# Nanobody mutations at a mixed polar and apolar site on a Cro/CI family regulator

The site on this Cro/CI family transcriptional regulator from Pseudomonadota posed a mixed chemical problem. Helices and adjoining loops presented aliphatic side chains among charges, polar groups and exposed backbone, so a binder had to cover apolar surface while replacing the hydrogen bonds of displaced water. All structures and binding effects described here were computed, not measured.

Target sequence: MSNVNQVIDKAVSIVGSKSALANKLNITKQAVHNWYLASKVPAERCLEIEELTNGAVTCEQLRPDLNWSILRSTSDA

Starting nanobody: QVQLQESGGGLVQAGGSLRLSCAASGSISSDVMWTWYRQAPGKQREWVATMGYNGGLHYASSVEGRFTLSRDNAKNTVYLQMNSLKPEDTAVYYCNLDQRRRRYWGQGTQVTVSS

This is the structural model for those sequences.
Amino acid sequence: MSNVNQVIDKAVSIVGSKSALANKLNITKQAVHNWYLASKVPAERCLEIEELTNGAVTCEQLRPDLNWSILRSTSDA
Amino acid sequence: QVQLQESGGGLVQAGGSLRLSCAASGSISSDVMWTWYRQAPGKQREWVATMGYNGGLHYASSVEGRFTLSRDNAKNTVYLQMNSLKPEDTAVYYCNLDQRRRRYWGQGTQVTVSS
């Protein structure tokens, strides 16, 4: 099992279910399932998931291969 | 309309314990997400712990095994039990509640852990 799939599981658990996550993102449940199969979340979905999970799941955890530092350069309050 | 109030912060020696409270007032549903954050001086705000919408508990790796979330639904309050505290846990701790995709913040409570 890949580390990314464990991170997706965390997001699913926080939001409630794969169906709930798909609904909140306005995508299909199959799209969420495809992330597991690929062990990869599209870059455009990472910020949405971070916001949906109130920061519990981060873009860096979902896509550690990408540079997210510009999102972190300002202080959020 | 919801208001949040954190309490329970203070000064404690390393190895000690504190219990933070986050009390919500106003119209609170049973289907909410509670989150604790912390922010140390000169650092970005850090996620600490979340109680998800279905009640699932999730912790940052830096606090897992030491911090425990719980709630008292009768009081609309969540607690963060912080054990085995370290100087690096020193921060202002903020509570956040998400209800019907609206998020409410408390004003924070200071936790200071001396060596």

Numbering is sequential along each chain and follows no antibody scheme. Initially, the binder's CDR2 lay along target Ser13 to Gly16, while CDR1, CDR3 and framework Tyr37 converged on target Asn54. The binder had its own Asn54, in CDR2. Each candidate was made from the current lead and compared with it.

## 1. G56D

The binder was changed by G56D in CDR2, and predicted binding improved. Gly56 had made no steady contact, whereas Asp56 hydrogen-bonded to target Ser13. A carboxylate is a good acceptor for a serine hydroxyl, which plausibly explained the gain. This candidate became the current lead.

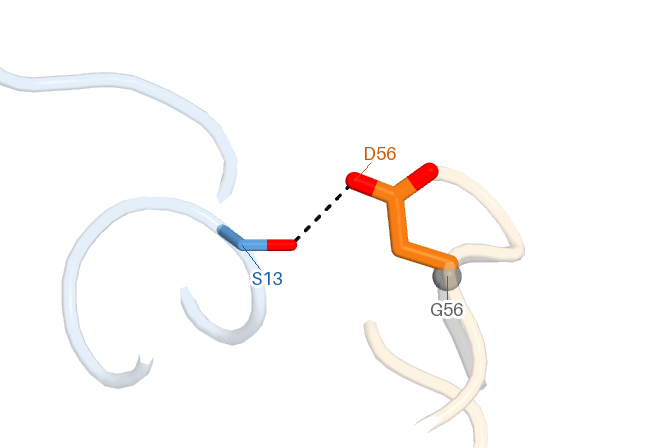
G56D beside target Ser13, with the old side chain gray, the new one orange and target residues blue. These views use one predicted model apiece and draw its polar contacts as dashes; only those that persist from model to model count as bonds in the text.

## 2. N54Q and R103L

For N54Q in CDR2 with R103L in CDR3, the computed verdict was far worse. Binder Asn54 had rested against target Gly16 and hydrogen-bonded to its backbone. Arg103 had hydrogen-bonded to target Asn54 and the Glu51 backbone, which a leucine side chain cannot do. No reliable pose emerged, and the mutations' effects could not be separated.

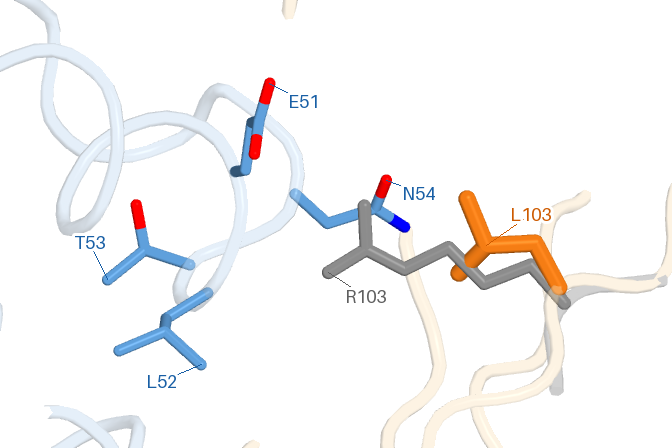
R103L near target Glu51 and Asn54, with the variant laid onto the earlier design's pose.

## 3. G52Y

Predicted engagement of the target by the G52Y variant fell sharply. Gly52 in CDR2 had only grazed target Ile14, and the tyrosine variant could not be placed with confidence. There was probably no room for a ring where this loop approached the helix.

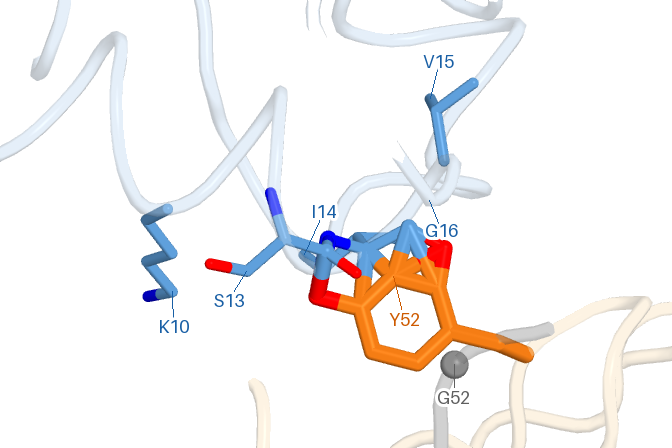
G52Y beside target Lys10 and Ser13 to Gly16.

## 4. R103Q

Swapping in R103Q left a weaker binder in the model. The pose changed, and Gln103 merely brushed target Gln61 in place of arginine's bonds to target Glu51 and Asn54. The shorter, neutral side chain apparently could not maintain that anchor.

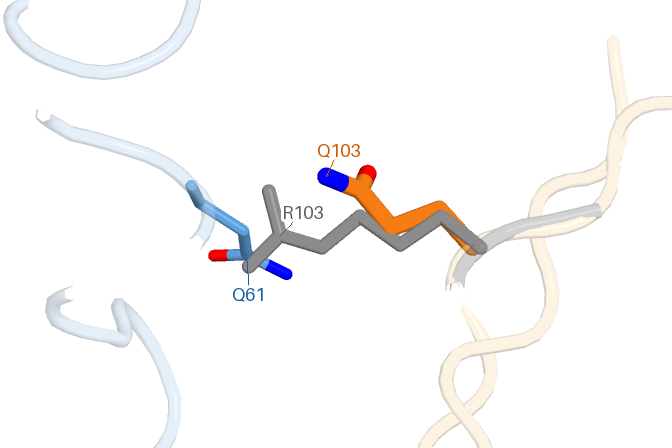
R103Q near target Gln61, with the old binder laid onto the new pose.

## 5. H58V

As a variant of the current lead, H58V was predicted to bind far more weakly. His58 in CDR2 had lain against target Lys10 and Ile14 and hydrogen-bonded to Ser13. Valine offers neither a flat ring nor a polar group, which may explain why no dependable pose was found.

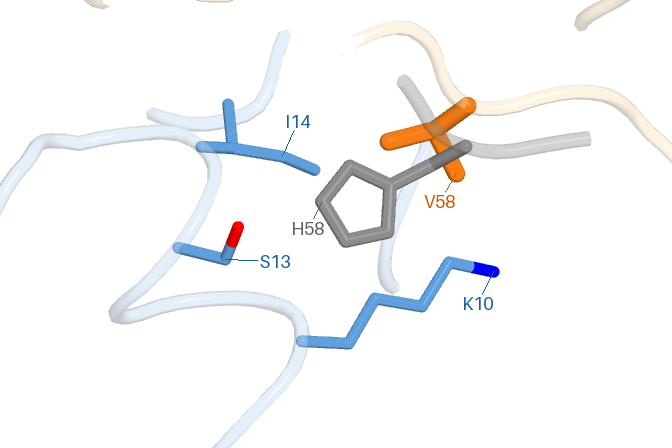
H58V beside target Lys10, Ser13 and Ile14.

## 6. N54D and R103P

Introducing N54D and R103P greatly decreased predicted affinity, leaving the pose unresolved. Aspartate lacks the side-chain donor that binder Asn54 could offer the target Gly16 backbone. Proline cannot reproduce arginine's bonds to target Glu51 and Asn54, and it constrains the loop. Either mutation could have been responsible.

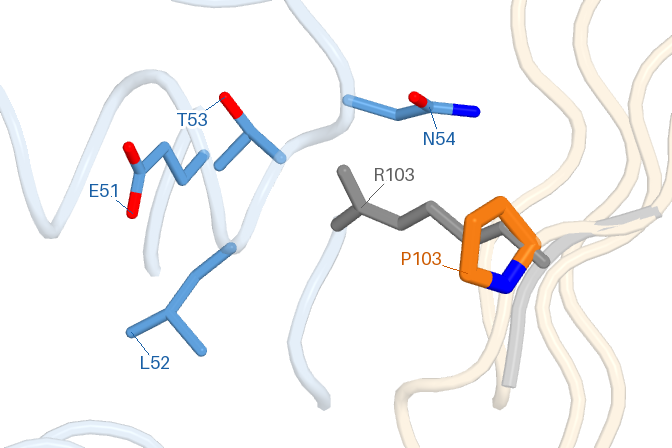
R103P near target Glu51 and Asn54, with the variant laid onto the earlier design's pose.

## 7. Y53R

The binder was changed by Y53R in CDR2, and modelled binding was severely impaired. Tyr53 had covered target Val15 and formed a backbone-to-backbone hydrogen bond with Ile14. The variant had no trustworthy pose. Arginine could in principle keep that bond, so the likelier causes were loss of the ring or added positive charge near target Lys24.

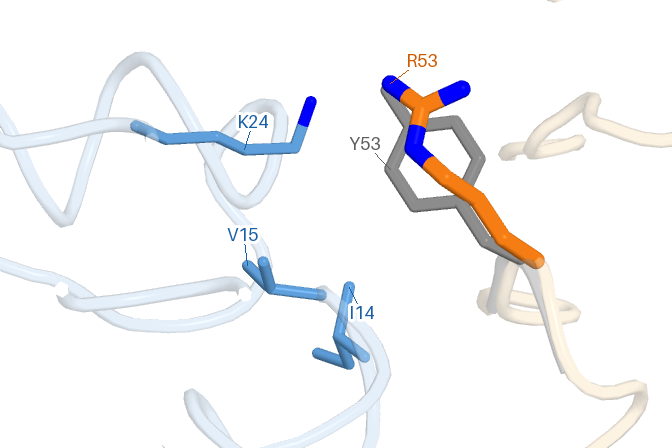
Y53R near target Ile14, Val15 and Lys24, with the variant laid onto the earlier design's pose.

## 8. T35S

For T35S in CDR1, the prediction was far worse. Thr35 had hydrogen-bonded to target Asn54, and although serine retains a hydroxyl, no convincing complex emerged. Threonine's methyl group may have oriented that hydroxyl or filled space beside it.

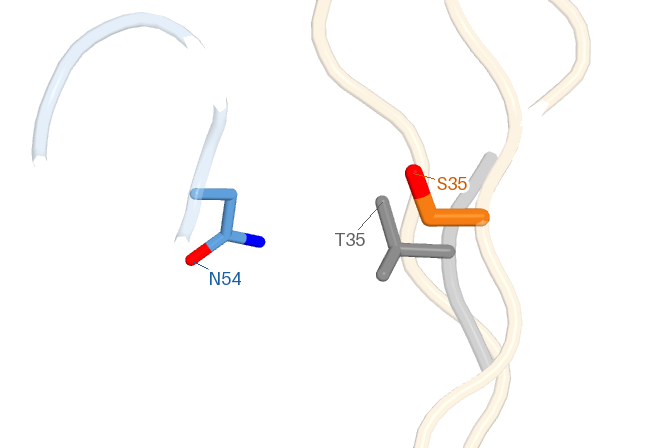
T35S beside target Asn54.

## 9. R103D

Computed engagement by the R103D variant dropped steeply, and its pose was uncertain. Arginine's hydrogen-bond donors had served target Asn54 and the Glu51 backbone. The short carboxylate lacked such donors and was probably also repelled by Glu51.

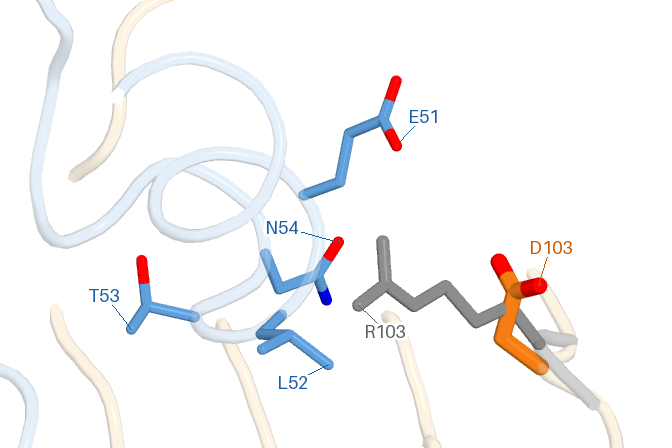
R103D near target Glu51 and Asn54, with the variant laid onto the earlier design's pose.

## 10. M33L

Swapping in M33L in CDR1 gave a weaker predicted binder. Leucine kept methionine's contacts with target Thr53 and Asn54 and added Ile14. Binder Tyr53 also reached target Lys24, while binder Arg101 no longer lay near that like charge. These seemingly favorable changes did not explain the decline.

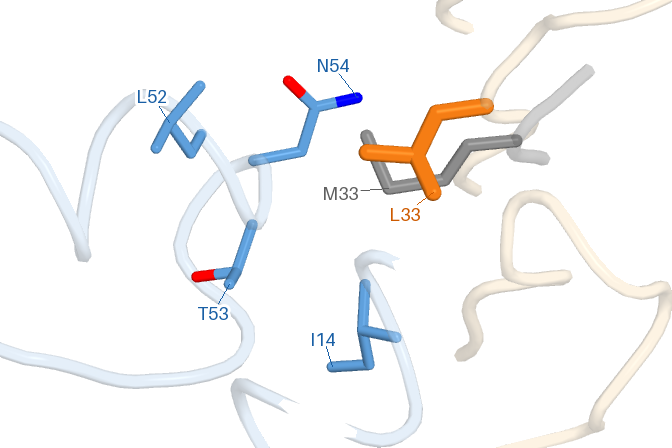
M33L beside target Ile14, Thr53 and Asn54.

## 11. R100D and R103K

Relative to the current lead, the CDR3 variant with R100D and R103K was a stronger binder in the model. Lys103 preserved the hydrogen bonds to target Asn54 and the Glu51 backbone, while position 100 made no steady contact before or after. Binder Asp98 gained a hydrogen bond to target Asn54, binder Tyr53 met target Lys24, and binder Arg101 was no longer close to that lysine. The added bond and reduced positive charge may have helped, but neither mutation was tested alone. Both were carried forward.

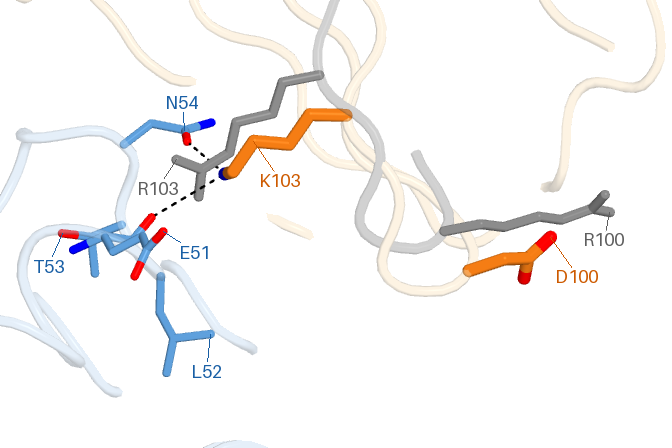
R103K and R100D, shown with target Glu51 to Asn54.

## 12. D98T

Introducing D98T in CDR3 increased predicted affinity. Both aspartate and threonine hydrogen-bonded to target Asn54, so the contacts alone did not explain the gain. A neutral hydroxyl may have been cheaper to bury than a carboxylate, particularly near target Glu51. This candidate became the current lead.

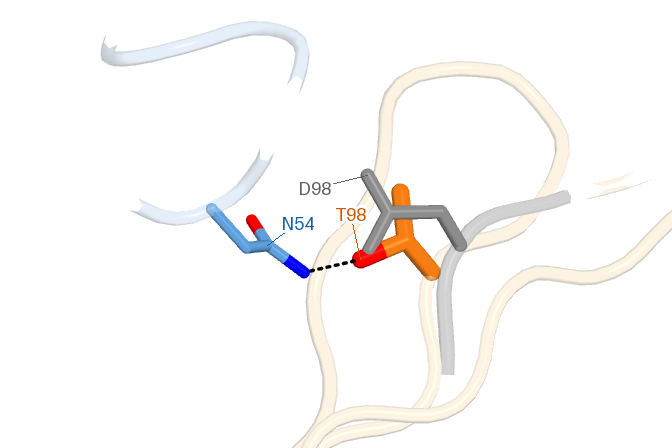
D98T beside target Asn54.

## 13. M33I and T98Y

The binder was changed by M33I and T98Y, and predicted binding suffered greatly. Ile33 touched target Ile14 and Thr53 as well as Asn54. Tyr98 lay against target Glu51 and Asn54 but hydrogen-bonded to the former instead of the latter. Binder Trp47 and Thr50 gained contacts, yet Thr35 and Tyr37 lost their packing against target Asn54, and Lys103 lost its bond to the Glu51 backbone. The ring may have crowded this cluster, although its effect was not isolated.

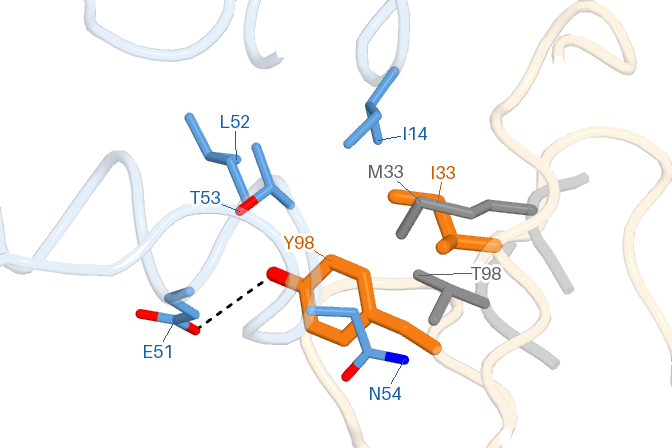
M33I and T98Y beside target Ile14 and Glu51 to Asn54.

## 14. H58Y

For H58Y, the computed result was worse. Tyrosine retained histidine's contacts with target Lys10 and Ile14 and its hydrogen bond to Ser13, while binder Asn54 gained a bond to the Ser13 backbone. The contacts gave no reason for the loss, though the larger ring may have fitted less well.

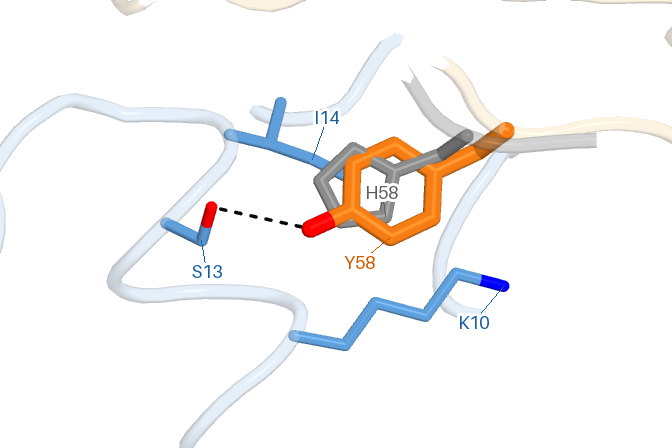
H58Y beside target Lys10, Ser13 and Ile14.

## 15. M33L

With M33L made on the current lead, predicted engagement was essentially unchanged. Leucine kept the contact with target Asn54 and added Ile14. Its differing outcome in candidate 10 suggested that the effect depended on the surrounding residues. Met33 was retained.

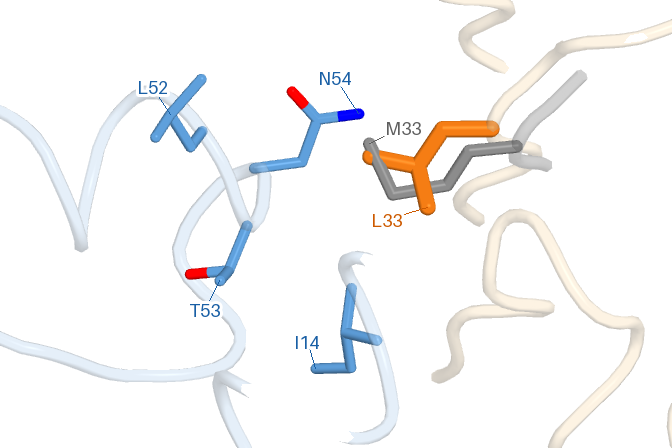
M33L beside target Ile14 and Leu52 to Asn54.

## 16. T50S and T98V

Swapping in T50S in CDR2 and T98V weakened modelled binding. Thr50 had lightly touched target Ile14, Thr53 and Ala56, whereas serine brushed only Ala56. Valine resembles threonine in shape but lacks its hydroxyl, and the hydrogen bond to target Asn54 disappeared. Binder Tyr37 gained a bond to that asparagine, but Lys103 lost its bond to the target Glu51 backbone. Either mutation could have contributed.

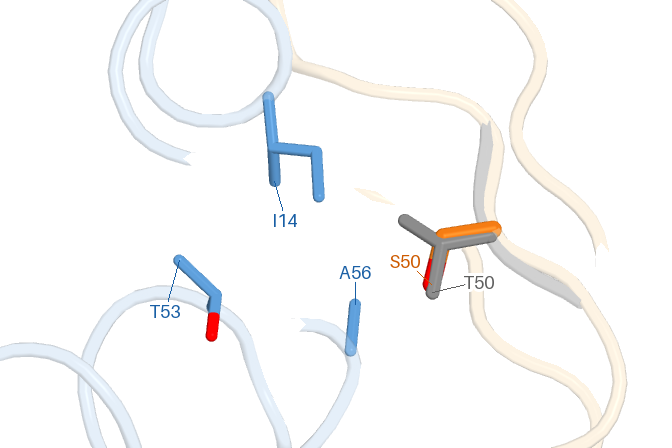
T50S near target Ile14, Thr53 and Ala56.

## 17. D56N and K103Q

The variant carrying D56N and K103Q was predicted to bind more weakly than the current lead. Asn56 kept the hydrogen bond to target Ser13 and added another to its backbone. Gln103 still bonded to target Asn54 but lost lysine's salt bridge and backbone hydrogen bond with Glu51. That loss was the likelier cause, consistent with candidate 4, although it was not isolated here.

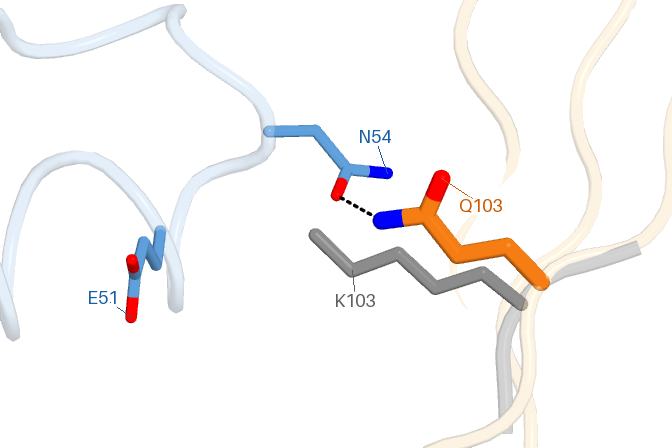
K103Q beside target Glu51 and Asn54.

## What the predictions favored

Candidate 12, carrying G56D, D98T, R100D and R103K, was the best overall. It was predicted to bind far better than the starting nanobody, with moderate confidence in its modelled interface.

Final sequence: QVQLQESGGGLVQAGGSLRLSCAASGSISSDVMWTWYRQAPGKQREWVATMGYNGDLHYASSVEGRFTLSRDNAKNTVYLQMNSLKPEDTAVYYCNLTQDRRKYWGQGTQVTVSS

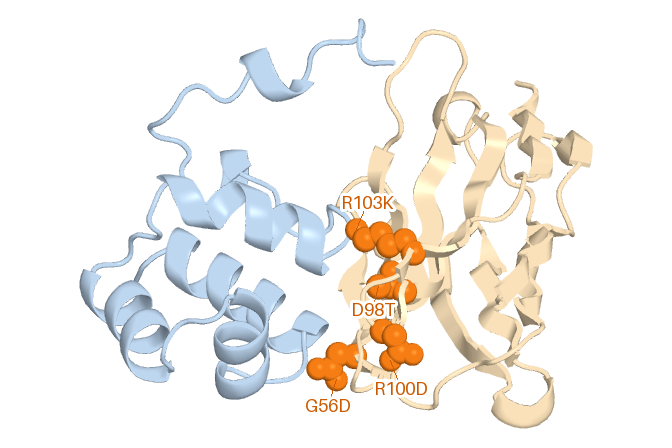
The final complex, with the target pale blue, the binder pale orange and side chains that differ from the start as orange spheres.

The predictions favored surrounding target Asn54 with hydrogen-bonding partners, supplied by binder Thr35, Tyr37, Asn96, Thr98 and Lys103, with Met33 alongside. Position 98 did best with a small, neutral hydroxyl side chain, and position 103 with a long, positive donor that reached target Glu51. In the framework, Trp47 covered target Gly55 and Ala56, and Gln44 bonded to the Arg72 backbone.

Along target Ser13 to Gly16, the models favored glycine at binder position 52, an aromatic ring at 53, asparagine at 54, an acceptor such as aspartate at 56 and histidine at 58. They disfavored bulk at 52, arginine at 53, trimming Thr35 to serine, and neutral or acidic residues at 103. Extra contacts alone did not reliably improve predicted binding, and the models favored keeping the polar network around target Glu51 and Asn54 intact.